Mutations in a nanobody designed against a Rhizobium DUF982 protein

The target was a DUF982 domain-containing protein from Rhizobium, and the sequence used may represent a single domain. Its site was a largely helical surface with hydrophobic, polar and charged side chains, bordered by loops. Nothing was measured: all structures and effects on binding described here were computed.

Target sequence: MPELSPVPIKEISAQIHGVGGYKTVHTVADLAGILMSNNWPKKAGDPFFQRAIAACLTALEVQGQGEKARKAFVDAARKAGITVLPDDAVRH

Starting nanobody: QVQLQESGGGLVQPGGSLRLSCAASGTDVSSSAMGWYRQAPGKERELVASILGDYYPRYAESVEGRFTISRDNVKNTLYLQMNSLKPEDTAMYYCRDLTKGSWGQGTQVTVSS

Predicted complex (target, then binder):
Amino acid sequence: MPELSPVPIKEISAQIHGVGGYKTVHTVADLAGILMSNNWPKKAGDPFFQRAIAACLTALEVQGQGEKARKAFVDAARKAGITVLPDDAVRH
Amino acid sequence: QVQLQESGGGLVQPGGSLRLSCAASGTDVSSSAMGWYRQAPGKERELVASILGDYYPRYAESVEGRFTISRDNVKNTLYLQMNSLKPEDTAMYYCRDLTKGSWGQGTQVTVSS
């Protein structure tokens, strides 16, 4: 039986509040909160958003697979034009 | 503090229907991952249905096509519509806020053959 809902993830900061407006989170529960917020652009009809929602829900149900949910979140954020750190800050 | 109160359970004949409600406070069902679980006597609690926002409801294979999870954001209430009920659906049904890990106290559903 799942006992813990906030599944840990590697830290991520998402730019959901405009310039300099990052929200830093450490759990799948917080990722789901960002996806569901009014600050998330285009939800309906976006397969990246749907995959991120599904991955977050799966992680919360099984109390694991946080990094899969994080990856799906990053993919959805990039599709939606939301900068995510540190993932987008990698320089070559 | 999350508080979840289930209602709508009862005794029903096979083939019947029930609608369970879960009134929530201390959380917003529109922005939380929510779920229904059930536990039959001598069994482990199992996931029946879950939902995050209005998107992508999920169901246990045993209830697919018969049960529907939904919510009313104005009333801050989660629902489980249970149709075509079978004796094996007999269990205590629990509402859970999956985001915060909180449980309701349960409502009994009994399907008598």

Residues are numbered sequentially along each chain, not by an antibody scheme. In the starting model, the binder's CDR2 supplied most of the interface. Its L52, Y55 and Y56 lay against a mostly hydrophobic target patch including A32, M36, F49, I53 and A54, while its S50 and R58 engaged target L57 and E61. Framework L47 also contacted target E61, and T99 of CDR3 reached target A29. Each variant was built on, and compared with, the best design so far, called the working design. All mutations were in the binder.

The first variant, Y56W, enlarged an aromatic residue that rested on target A54. Bearing this substitution, the binder was predicted to bind about as strongly as before, and the working design was retained. The tryptophan lay against target F49, Q50 and I53, and binder L98 picked up a contact with target E61. The position apparently accommodated a larger ring, exchanging contacts without net benefit.

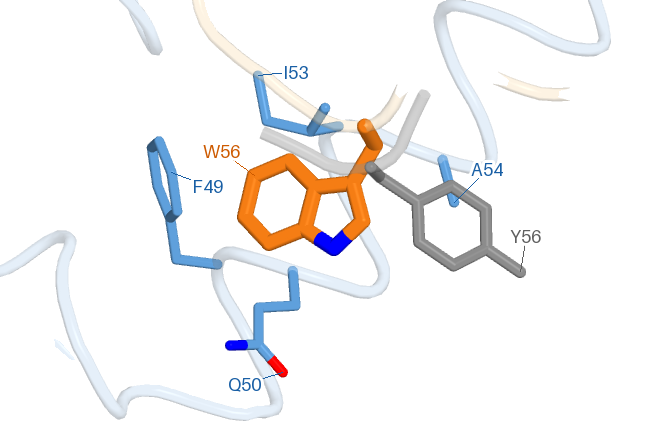
Y56W beside target F49, Q50, I53 and A54, with the old side chain in gray, the new one in orange and target residues in blue. Throughout, dashed lines are the polar contacts of just the one model drawn; the text counts only contacts that most of the models share.

S50R and G53L were introduced together. Binder S50 had contacted target L57 and hydrogen-bonded to E61, whereas G53 only grazed target M36. Predicted affinity was compromised, and the pair was dropped. The variant could not be placed on the target with confidence. Arginine might in principle pair with glutamate, but it may have been too long for the space serine occupied; the loss of glycine's backbone freedom could equally have been responsible.

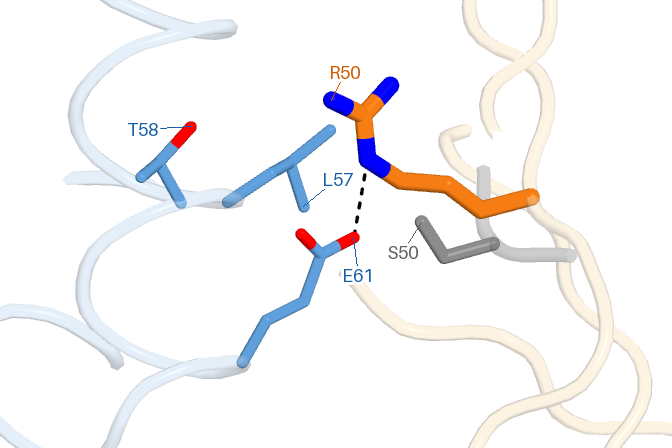
S50R with target L57, T58 and E61.

R58I replaced an arginine that lay along target L57, hydrogen-bonded to T58 and formed a salt bridge with E61. Modelled affinity declined from that of the working design, which was kept. No reliable binding arrangement emerged. Isoleucine can offer hydrophobic contact but neither polar interaction, which suggests that the arginine's charged tip helped anchor the binder.

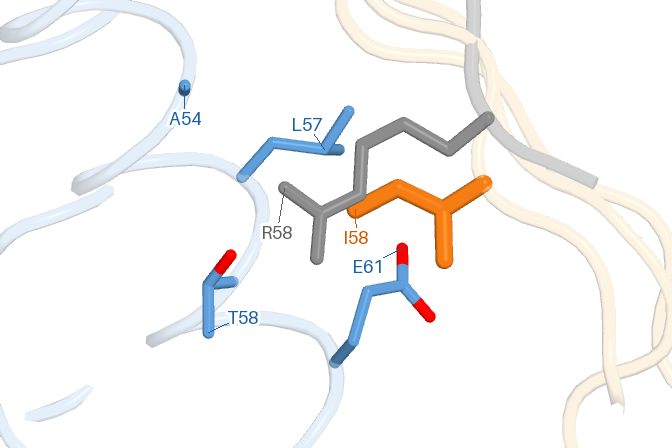
R58I with target A54, L57, T58 and E61.

Another variant combined S50Y, at the serine bonded to target E61, with L98F, at a CDR3 leucine only marginally in contact with target S5, L57, L60 and E61. This pair was predicted to hurt binding and was discarded. The binder's placement became uncertain. Two added rings may have crowded the surface around target L57 and E61, although this variant could not separate their effects.

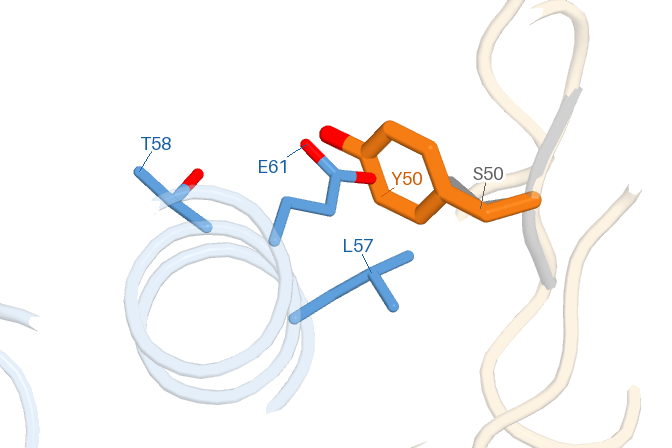
S50Y near target L57, T58 and E61, with the variant superimposed on the earlier design's pose.

T99N altered the CDR3 threonine that touched target A29. With this mutation, the model predicted tighter binding, and the variant became the working design. The asparagine still contacted A29, so the contacts did not explain the gain. Asparagine lacks threonine's branching next to the backbone and may have let the loop settle more favorably.

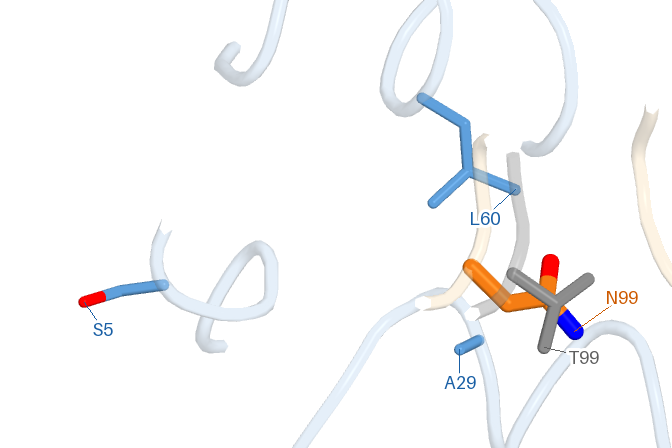
T99N with target S5, A29 and L60.

Y55G removed a CDR2 ring that lay against target M36, K43 and F49. The resulting binder was predicted to bind far less strongly and was not retained. It had no well-defined position on the target. Glycine both removes the side chain and loosens the backbone, and either change could have contributed.

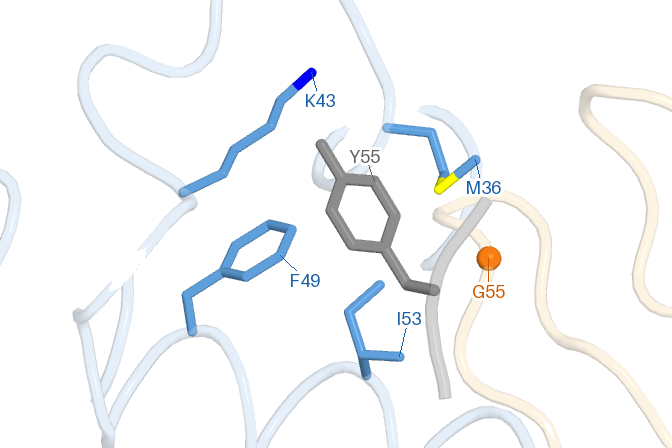
Y55G near target M36, K43, F49 and I53, with the variant superimposed on the earlier design's pose.

Y55D replaced the same tyrosine, with its contacts to target M36, K43 and F49, by a short acidic residue. Predicted affinity improved, and Y55D was carried forward alongside T99N. The aspartate made no persistent target contact. Instead, binder Y56 left target A54 and took over M36 and F49, while a hydrogen bond from binder S102 to target E3 disappeared. The ring at position 55 was therefore dispensable in the model. Aspartate may have preserved a loop shape that glycine could not, while leaving the hydrophobic patch to Y56.

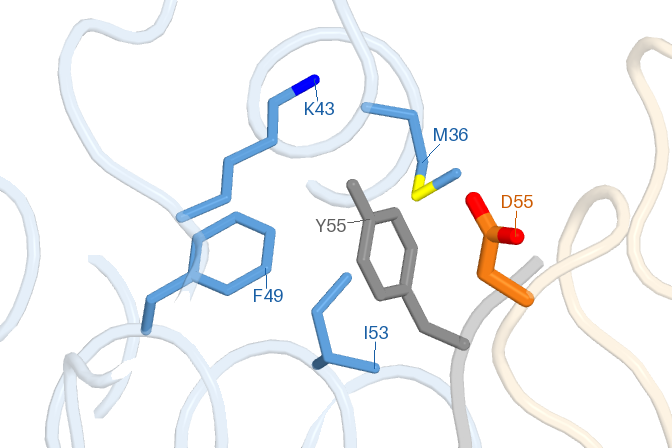
Y55D with target M36, K43, F49 and I53.

S50L changed only the serine that contacted target L57 and E61 and hydrogen-bonded to the latter. Computed affinity fell far below that of the working design, which stayed in place. The model found no convincing way to dock this variant. Leucine adds bulk and cannot form the side-chain hydrogen bond. Together with the arginine and tyrosine variants, this suggested that position 50 needed a small polar residue.

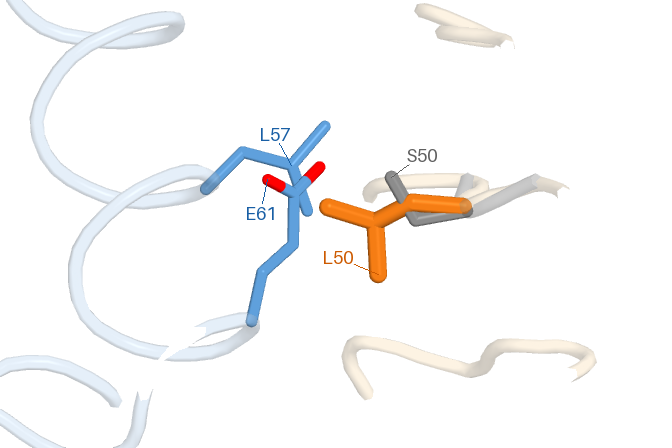
S50L near target L57 and E61, with the variant superimposed on the earlier design's pose.

G101P altered a CDR3 glycine that just brushed target P6 and Q63. The mutation was predicted to hurt binding severely and was rejected. The proline contacted target E3, binder R96 moved from target Q63 to L4, and binder Y56 exchanged target M36 for Q50. Framework Y37 lost its hydrogen bond to the backbone of target E61. Proline's restricted backbone probably reshaped CDR3 and disturbed the wider interface.

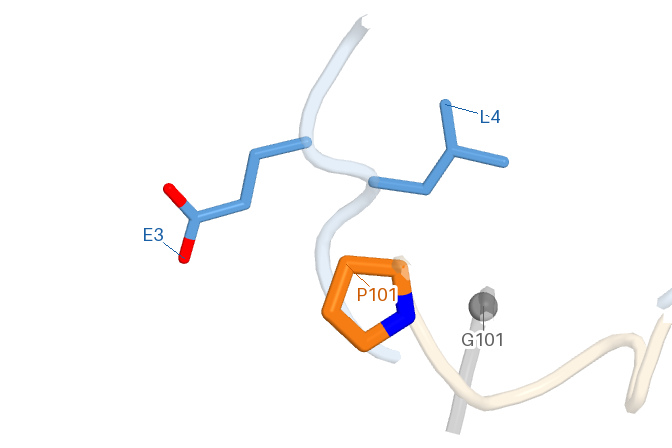
G101P near target E3 and L4, with the old binder superimposed on the new pose.

Y56L replaced the tyrosine that now covered target M36, F49 and I53. Much looser binding was predicted, and the working design was unchanged. The complex could no longer be modelled with confidence. Since tryptophan had been tolerated earlier, this patch seemed to require a broad aromatic face rather than hydrophobicity alone, perhaps especially once Y55 was gone.

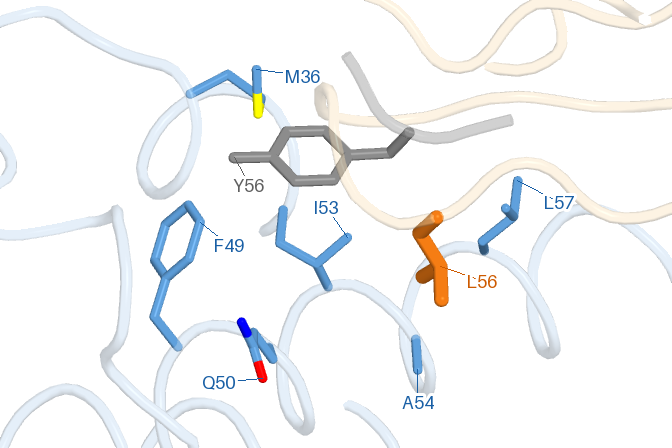
Y56L with target M36, F49, Q50, I53, A54 and L57.

N99T restored the original threonine in place of an asparagine that, by this stage, contacted target A29 and hydrogen-bonded through its backbone to target S5. Bearing this reversion, the binder was predicted to bind far less strongly, so N99 was kept. The threonine only skimmed target P6 and A29, and binder R96 and L98 lost their interactions with target Q63. A new hydrogen bond from binder R58 to the backbone of target A54 evidently did not compensate. The spread of losses supported the inference that asparagine helped position CDR3.

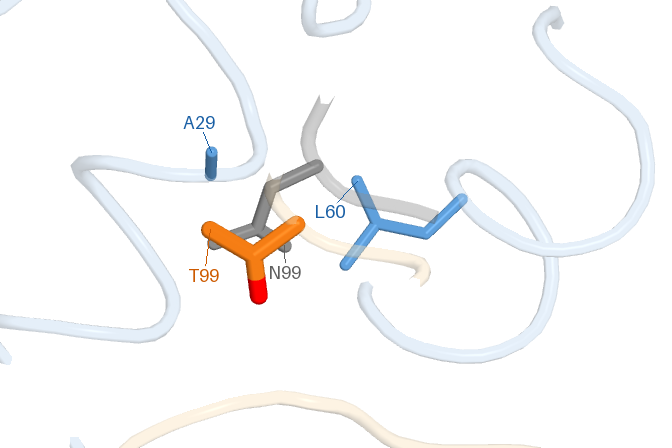
N99T with target A29 and L60.

I51L and G101N were tested together. Binder I51 had made only slight contact with target L57, as had G101 with target P6 and Q63. Predicted affinity improved, and both mutations entered the working design. L51 had no lasting target contact, whereas N101 rested against Q63, and binder R96 gained a hydrogen bond to the backbone of target E61. Asparagine may have added contact while permitting a loop conformation that proline did not, but an indirect contribution from L51 could not be excluded.

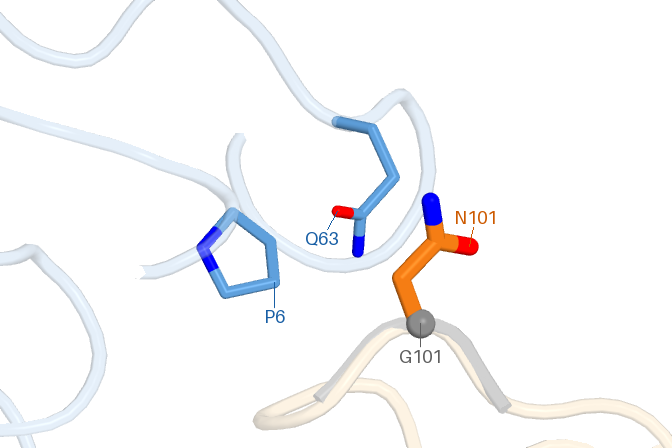
G101N with target P6 and Q63.

K100F replaced a CDR3 lysine that had no consistent contact with the target. Modelled affinity declined, and the lysine was retained. The phenylalanine did not engage the target either, so the contacts left the decline unexplained. An exposed position may simply have suited a charged residue better than a hydrophobic ring.

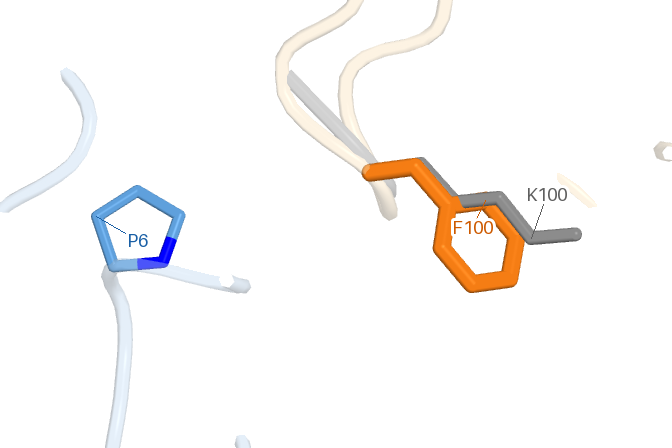
K100F with target P6.

L98G was paired with K100M. Binder L98 had nestled against target L60 and E61 and formed a backbone hydrogen bond to Q63, while K100 stood clear of the target. The pair was predicted to weaken binding greatly and was dropped. G98 kept the backbone bond but lost the side-chain contacts; M100 reached target L4, and binder R96 gained a hydrogen bond to the backbone of target L60. Loss of the leucine's hydrophobic contact was a plausible cause, though neither mutation was tested alone.

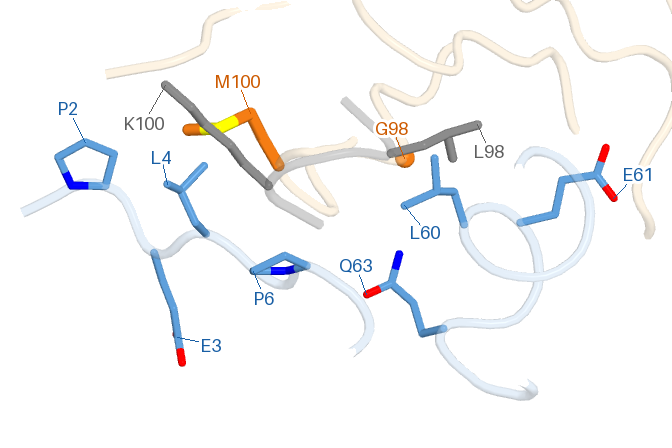
L98G and K100M with target P2, E3, L4, P6, L60, E61 and Q63.

L52Y enlarged a CDR2 leucine seated among target A32, M36, I53 and L57. Looser binding was predicted, and the mutation was not adopted. The tyrosine kept A32, M36 and L57 but lost I53, and binder S50 no longer touched target L57. The longer, flat side chain probably fitted this hydrophobic cluster less closely.

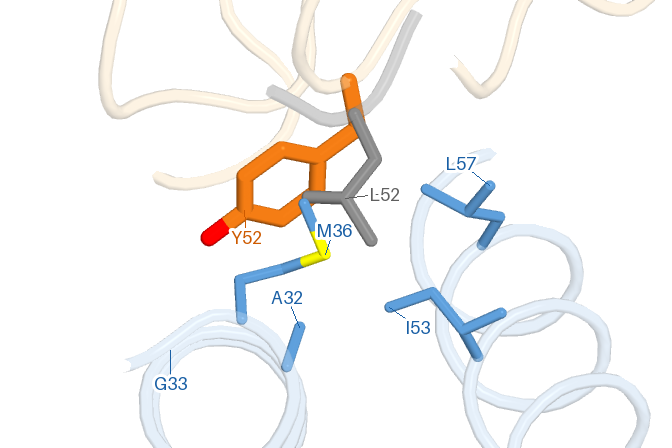
L52Y with target A32, G33, M36, I53 and L57.

L98F, this time alone, replaced the leucine that contacted target L60 and E61 and bonded through its backbone to Q63. The binder was predicted to bind less strongly, and L98 was kept. Phenylalanine preserved those interactions, but binder Y37 lost its hydrogen bond to the backbone of target E61, and binder N99 and N101 lost contact with target A29 and Q63, respectively. The ring may have pushed neighboring residues away from the surface.

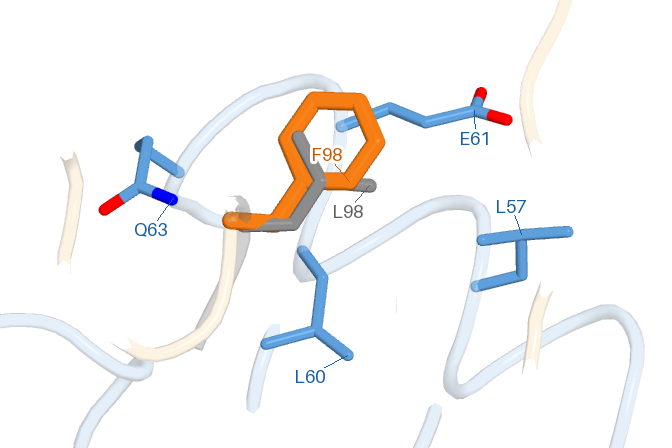
L98F with target L57, L60, E61 and Q63.

The best design overall carried I51L, Y55D, T99N and G101N. It was predicted to bind far better than the starting nanobody, although confidence in its modelled interface was only moderate.

Final nanobody: QVQLQESGGGLVQPGGSLRLSCAASGTDVSSSAMGWYRQAPGKERELVASLLGDDYPRYAESVEGRFTISRDNVKNTLYLQMNSLKPEDTAMYYCRDLNKNSWGQGTQVTVSS

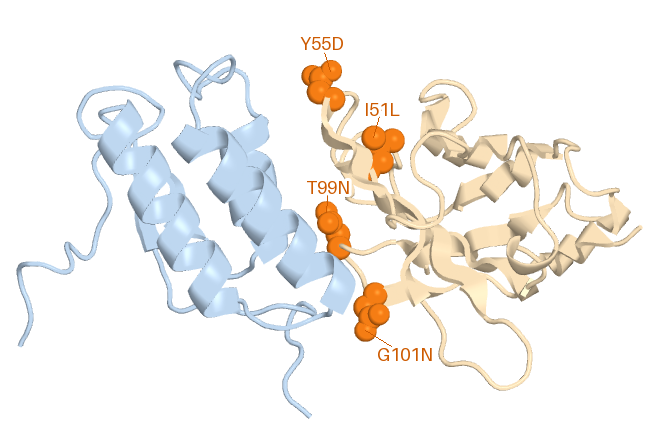
The final complex, with the target in pale blue, the binder in pale orange and side chains that differ from the start as orange spheres.

The predictions favored a binder that covered the target's hydrophobic patch and surrounded its E61 with polar partners. On the patch, they favored leucine at binder position 52, against target A32, M36, I53 and L57, and an aromatic residue at 56, against M36, F49 and I53, with aspartate beside it at 55. Around target E61, they favored a small hydrogen-bonding serine at 50 and a salt-bridging arginine at 58; binder Y37, L47 and R96 also contacted this glutamate but were not varied. In CDR3, they favored leucine at 98 against target L60, asparagine at 99 beside A29 and lysine at 100, with asparagine at 101 near Q63 supported only in combination with L51. They disfavored bulk at 50, rings at 52, 98 and 100, glycine at 55, leucine at 56, isoleucine at 58, threonine at 99 and proline at 101.